# Reshaping a nanobody against a HicB-like antitoxin

The target is a bacterial HicB-like antitoxin: MSPKTLRLGYVSLPFDKIMNMIYWKSDKFWLGRFIEHPDIMTQGETIEELEKNLKDAFEVFLIYSITTR

The starting nanobody, numbered sequentially along its chain: QVQLQESGGGLVQAGSSLRLACAATGSISSISLMGWYRQAPGKQRGMVAIIFSDGGTHYADSVKGRFTISRDNAKNTVYLQMNSLKPEDTATYYCHALTVDDYSPDADDADYWGQGTQVTVSS

Computed backbone of the complex, before any changes:
Amino acid sequence: MSPKTLRLGYVSLPFDKIMNMIYWKSDKFWLGRFIEHPDIMTQGETIEELEKNLKDAFEVFLIYSITTR
Amino acid sequence: QVQLQESGGGLVQAGSSLRLACAATGSISSISLMGWYRQAPGKQRGMVAIIFSDGGTHYADSVKGRFTISRDNAKNTVYLQMNSLKPEDTATYYCHALTVDDYSPDADDADYWGQGTQVTVSS
Repeated sequence: MSPKTLRLGYVSLPFDKIMNMIYWKSDKFWLGRFIEHPDIMTQGETIEELEKNLKDAFEVFLIYSITTR
Repeated sequence: QVQLQESGGGLVQAGSSLRLACAATGSISSISLMGWYRQAPGKQRGMVAIIFSDGGTHYADSVKGRFTISRDNAKNTVYLQMNSLKPEDTATYYCHALTVDDYSPDADDADYWGQGTQVTVSS
């Protein structure tokens, strides 16, 4: 039994920002999280859906960070 | 379950070097990456460096060229060599491990964190 191979990718964010993700296949879904924010994690049936869902999750995280201190 | 034990922190002058170590024990066969995060008081935890099980590495921009992450597979230990330390590197450094297990598709992946080791860099 060996550890699952994680993949390194990136997600394009608004204002030409790029953030790195790590992602892997689990059963029928791609799971992924940002390296810089490992608590921002989601899934998608395709890598493209995963990227979109990570973008959406980051936007929620950003709003939360701005409005809570 | 994975247990992580950090060591190597301390108080040093700017320009100095330190080497952190993180020993992993327990169910270590499914560790897919290990890394270091740091947190200064009143700041959010930030990524410093990660190393994948295949040896690939990734660094925060603020430490590139100064810090090097490495792994000793025989000791199940990950190191962070920190050179040219600056006061802004002052933080508690936490070892991190992510387990991802292909064998159990319904099992949750898990994050493990060490207790932290303090690094203080005085000017």

All structures and outcomes here are computed predictions, plausible but untested by measurement.

## CDR2 and the target's N-terminal loop

The first round pairs F52L with G56I. The binder's F52 rests against the target's L6 and I22, while G56 has no lasting contact. With both replacements, recognition of the target is predicted to improve, and both are kept. L52 holds on to L6 but leaves I22, and I56 finds no stable partner, so the contacts do not explain the gain.

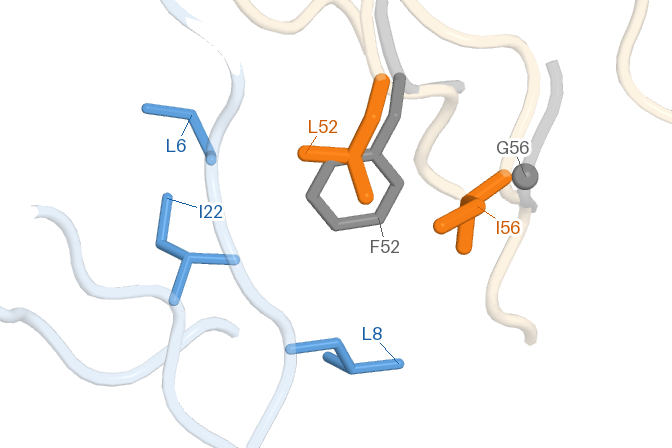
F52L and G56I near the target's L6, L8 and I22, with old side chains gray, new ones orange and target residues blue. Dashes in these pictures mark polar contacts in a single prediction; the text follows the consensus of the predictions, so the two can differ.

Next comes D54N, at a binder residue that only grazes the target's T5. The computed verdict on binding is essentially no change, so D54 stays. N54 brushes T5 and L6, while the binder's H58 slips off the target's I35. The charge at this peripheral position seems to matter little.

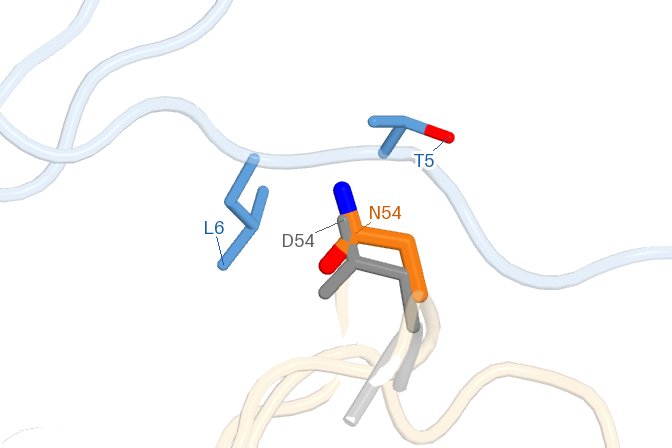
D54N beside the target's T5 and L6.

## CDR3 and the strand surface around W24

S29D and L98F arrive together. The binder's S29 skims the target's M1, S2 and P3, and L98 lies against W24 and R33. The pair leaves the modelled hold tighter and joins the best design so far. D29 remains marginal, whereas F98 adds the target's I22, although the binder's H58 loses I35 and D109 loses W24. A broad ring plausibly covers this surface better than leucine, though either replacement could contribute.

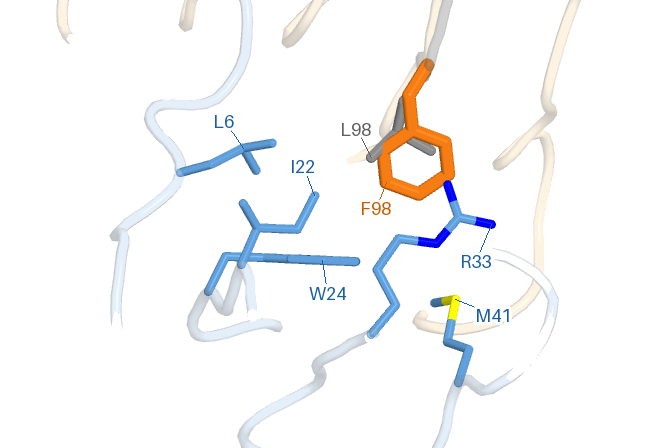
L98F among the target's L6, I22, W24, R33 and M41.

The next round combines D54T, at the binder's light contact with the target's T5, and F98L, which removes the ring from I22, W24 and R33. Predicted binding falls far below the best design so far. T54 still grazes T5, but L98 keeps only R33. Lost nonpolar contact at 98 is the likelier cause, though the two effects are not separated.

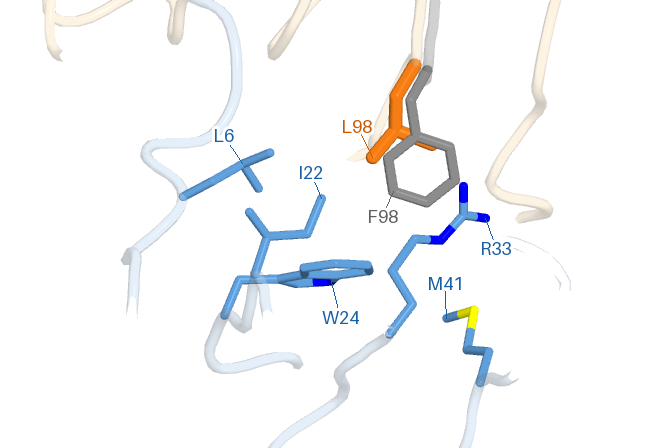
F98L with the target's L6, I22, W24, R33 and M41.

V100S changes a binder valine that sits against the target's K4 and W24. It is expected to lower affinity and is dropped. S100 makes a backbone hydrogen bond with K4, and the binder's D102 and D106 gain hydrogen bonds to the target's S2 and S26. However, position 100 leaves W24 and F98 leaves I22, suggesting that the new polar contacts cannot repay the lost packing.

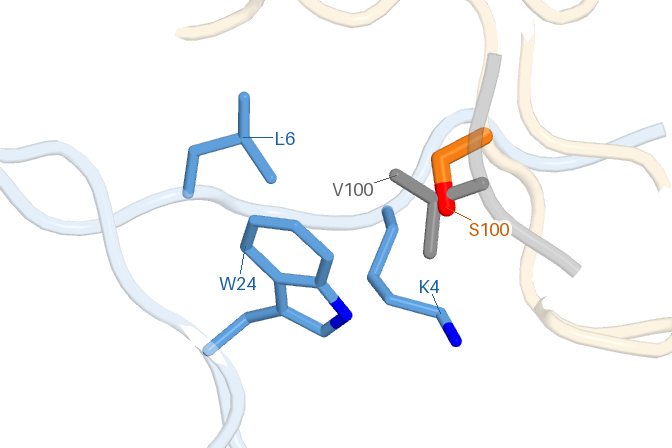
V100S near the target's K4, L6 and W24.

P105A removes a binder proline that touches the target's L31. Predicted affinity stays about as it is, and the proline remains. A105 has no consistent partner, so the L31 contact appears dispensable.

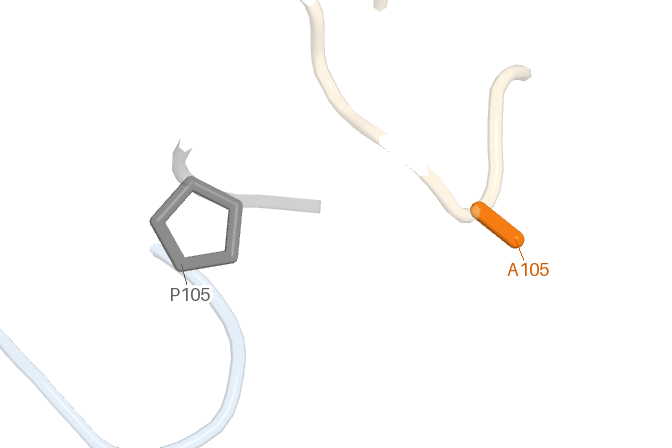
P105A, with the old binder laid onto the new pose and no target residue close enough to draw.

## CDR1, CDR2 and the patch around L6 and L8

H58N replaces a binder histidine that contacts the target's L8 and N20 and hydrogen-bonds to the latter. With this replacement, modelled recognition continues much as before, and H58 is retained. N58 keeps only L8, which the binder's I56 now also meets. The bond to N20 is either worth little or offset by that packing.

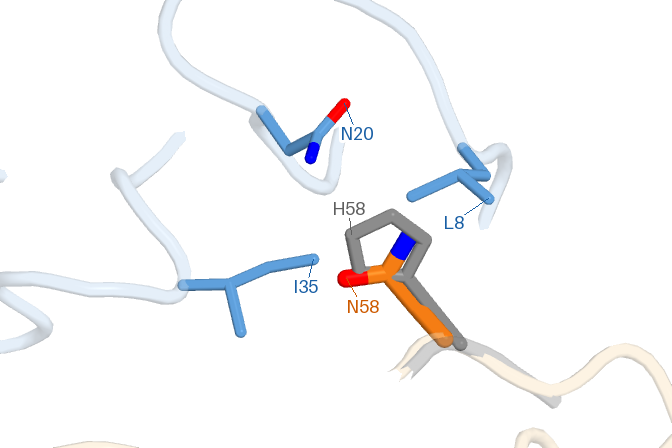
H58N beside the target's L8, N20 and I35.

I56G and F98L then restore two starting residues. The binder's I56 lies just within reach of the target's L8, while F98 covers I22, W24 and R33. The predicted result is a large loss of binding, and neither is kept. G56 has no steady contact, and L98 merely brushes L6, I22 and R33. Both rounds containing F98L lose W24 and fare badly, which points toward the ring without isolating it.

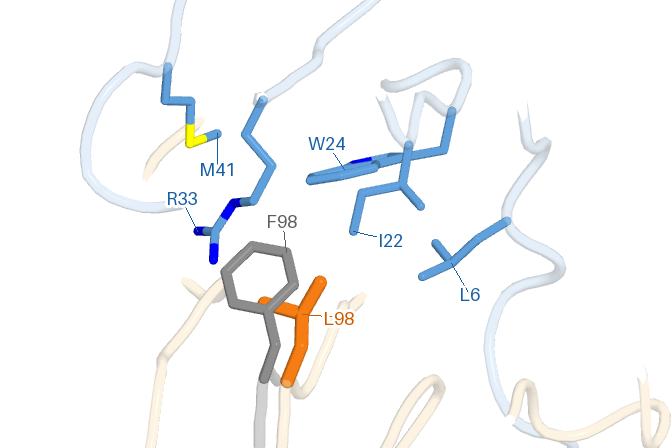
F98L amid the target's L6, I22, W24, R33 and M41.

S32A takes the hydroxyl from a binder serine that hydrogen-bonds to the backbone of the target's K4 and touches L6. The modelled grip is looser, so serine stays. A32 still meets L6, but the hydrogen bond disappears and the binder's S53 leaves P3. The hydroxyl probably helps pin down the target's N-terminal loop.

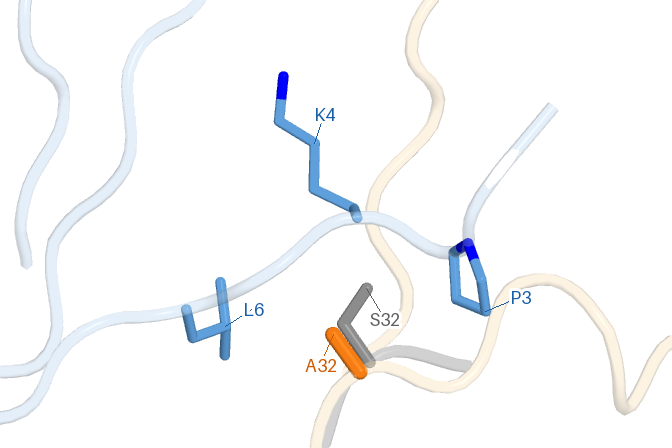
S32A next to the target's P3, K4 and L6.

L33R changes the binder leucine nestled against the target's L6 and I22. Its computed binding lands far below the best design so far, and it is discarded. No reliable bound arrangement emerges. A long, charged side chain likely suits this greasy spot poorly, especially with the target's own R33 nearby.

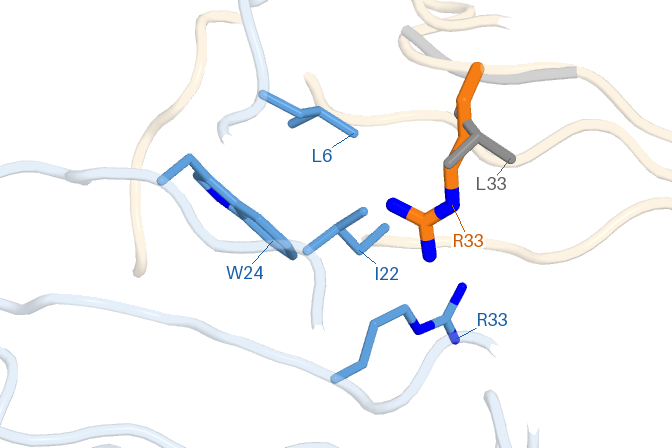
L33R laid onto the earlier design's pose, with the target's L6, I22, W24 and R33.

## Around the target's R33 and P38

D111N neutralizes a binder aspartate that forms a salt bridge with the target's R33. It is expected to raise affinity and is carried forward. N111 hydrogen-bonds to R33 and to the backbone of P38, and also rests against P38. The binder's Y37 and H96 gain hydrogen bonds to R33, while H58 trades packing against N20 for I35. Unlike a charged aspartate, asparagine can donate a hydrogen bond to a backbone carbonyl, and the wider network may outweigh the salt bridge.

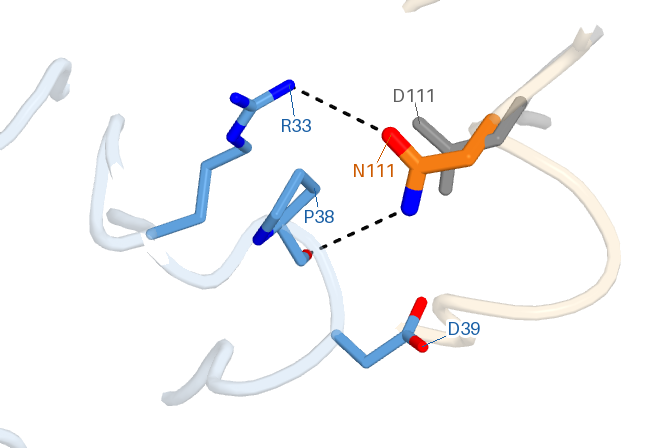
D111N with the target's R33, P38 and D39.

L33Y and A107L enlarge two binder residues, the first touching the target's L6 and I22, the second D39. Predicted affinity weakens sharply, and both are dropped. Y33 adds packing and a hydrogen bond with the target's R33, and L107 shifts to M41. Yet the binder's S32, Y37 and M47 lose their hydrogen bonds to K4, R33 and E36, respectively. Extra bulk at either site may push the partners out of register.

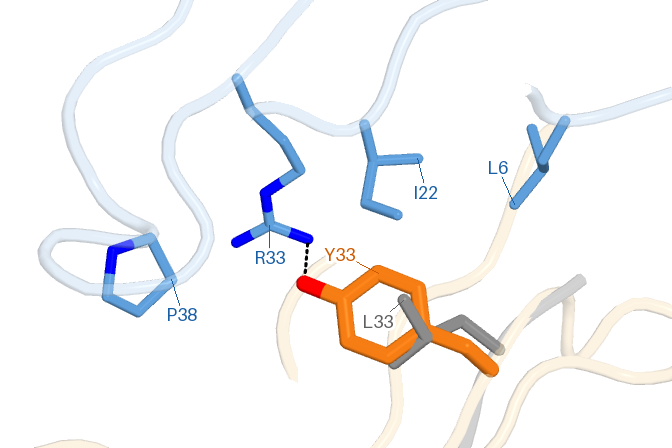
L33Y among the target's L6, I22, R33 and P38.

P105S revisits the binder's proline, which now touches the target's L31 and M41. Recognition is predicted to remain roughly unaltered, so the design stays as it is. Like alanine, serine makes no lasting contact here, again suggesting that this position contributes little.

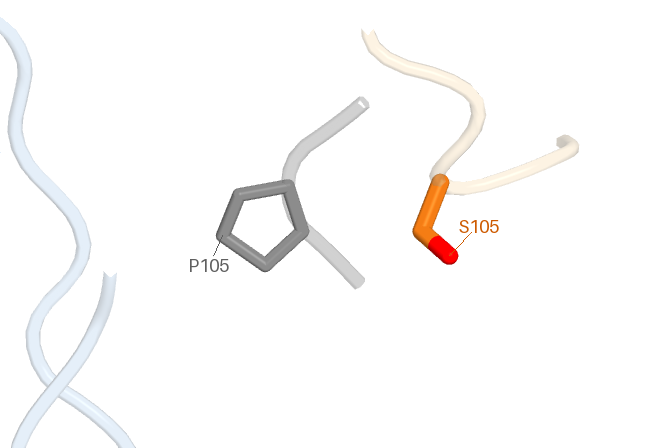
P105S, with the old binder laid onto the new pose and no target residue near enough to show.

L52P comes with F98N. The binder's L52 contacts the target's L6, and F98 spans I22, W24, R33 and M41. The computed call is a heavy loss of binding, and the pair is set aside. The complex has no trustworthy pose. Proline could distort CDR2, and asparagine offers little to a largely nonpolar surface; either might be enough.

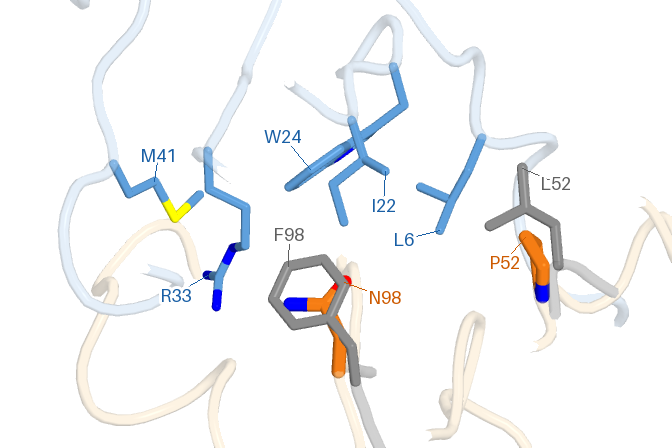
F98N and L52P with the target's L6, I22, W24, R33 and M41.

L33I and N111W alter the binder's contact with the target's L6 and I22 and its hydrogen bonds to R33 and P38. They leave the predicted hold far looser and are not adopted. I33 keeps leucine's partners, while W111 lies against P38, D39 and M41 without asparagine's hydrogen bonds. The binder's S32 and M47 lose their bonds too. Disruption at 111 is a plausible cause, but isoleucine's different branching may share the blame.

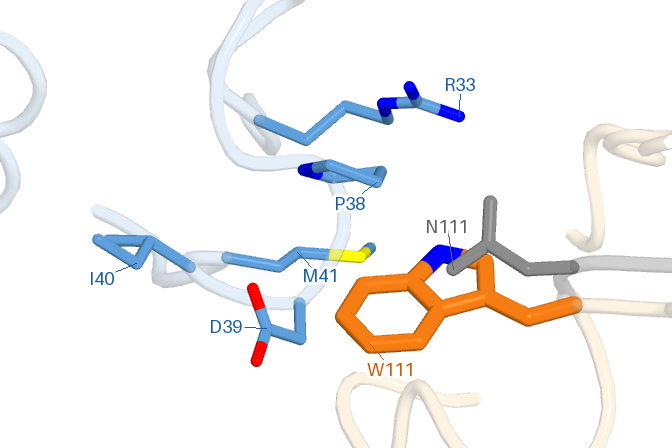
N111W beside the target's R33, P38, D39, I40 and M41.

## CDR3 along W24 and M41

V100I and A107I enlarge binder residues that meet the target's K4 and W24, and D39, respectively. Modelled binding falls below the best design so far, so neither stays. I100 adds L6, and I107 swaps D39 for M41. The contacts offer no clear explanation, though both rounds that enlarge A107 fare worse.

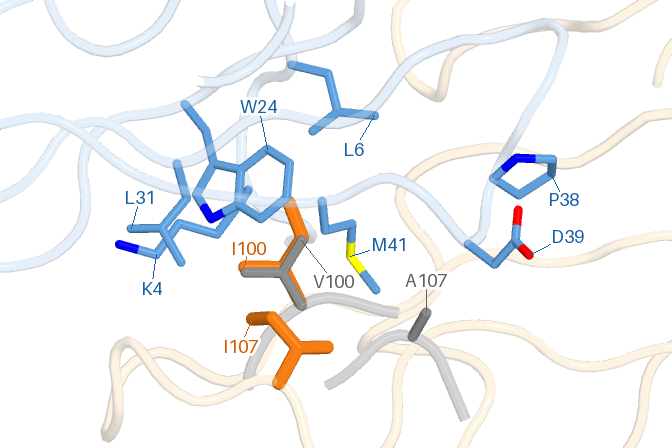
V100I and A107I with the target's K4, L6, W24, L31, P38, D39 and M41.

D109P replaces a binder aspartate that by now has no stable target contact. It is expected to increase affinity and is kept. P109 settles against the target's W24 and M41. The binder's D102, Y103 and N111 gain contacts with K4, M1 and D39, respectively, while A107 leaves D39. Proline probably helps by presenting a nonpolar surface where an unpaired charge sat, and it may also stiffen the loop.

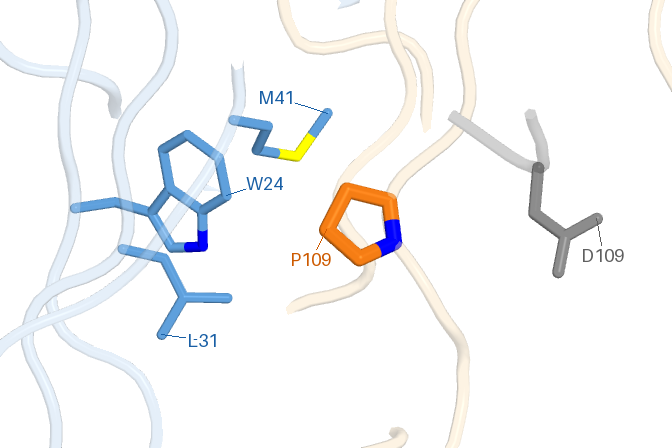
D109P near the target's W24, L31 and M41, with the old binder laid onto the new pose.

S30Y is paired with P109M. The binder's S30 grazes the target's P3, and P109 sits against W24 and M41. Predicted affinity is about the same, so neither is taken up. Y30 reaches the target's M1, and M109 preserves both of proline's contacts. This suggests that nonpolar contact matters more at 109 than proline's rigidity, although Y30 could mask a cost.

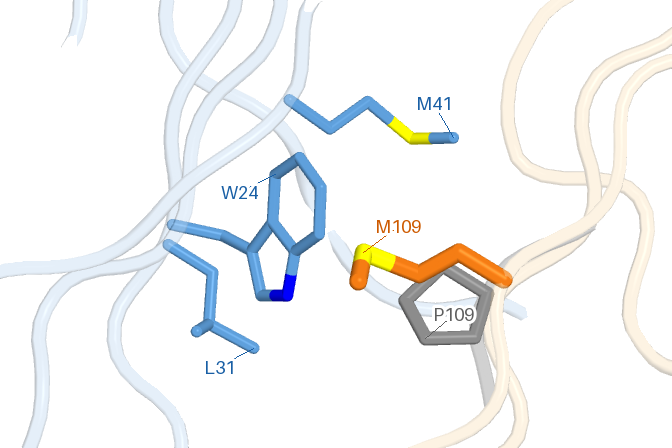
P109M beside the target's W24, L31 and M41.

## The whole interface

The best design overall carries S29D, F52L, G56I, L98F, D109P and D111N. It is predicted to bind far better than the starting nanobody, with a confidently modelled interface.

Its sequence is: QVQLQESGGGLVQAGSSLRLACAATGSIDSISLMGWYRQAPGKQRGMVAIILSDGITHYADSVKGRFTISRDNAKNTVYLQMNSLKPEDTATYYCHAFTVDDYSPDADPANYWGQGTQVTVSS

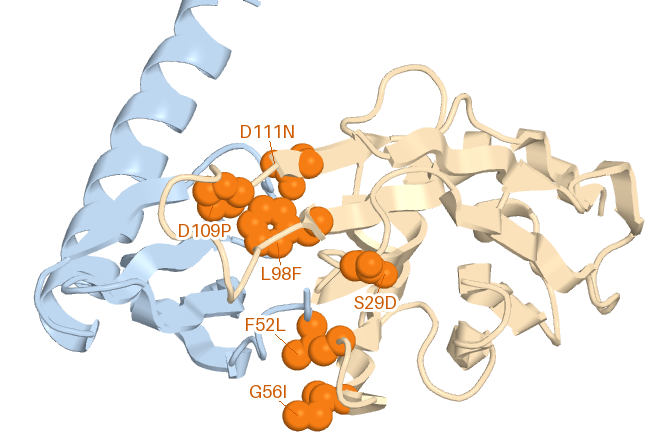
The final complex, with the target pale blue, the binder pale orange and side chains that differ from the start as orange spheres.

The predictions favor a binder that covers the target's L6, I22, W24 and M41 with well-fitted nonpolar side chains. That means an aromatic ring at binder position 98, leucine at 33 and 52, valine at 100, and proline or perhaps methionine at 109. Around this core, they favor a hydroxyl at 32 for the backbone of the target's K4, and a neutral amide at 111 that bonds to the target's R33 and P38, supported by the binder's Y37 and H96.

Binder positions 54, 58 and 105 tolerate the replacements tried alone. The predictions argue against arginine at 33, serine at 100 and alanine at 32. Less certainly, since these come only in pairs, they also discourage shrinking F98, placing proline at 52, rebranching L33 and adding bulk at 33, 107 or 111.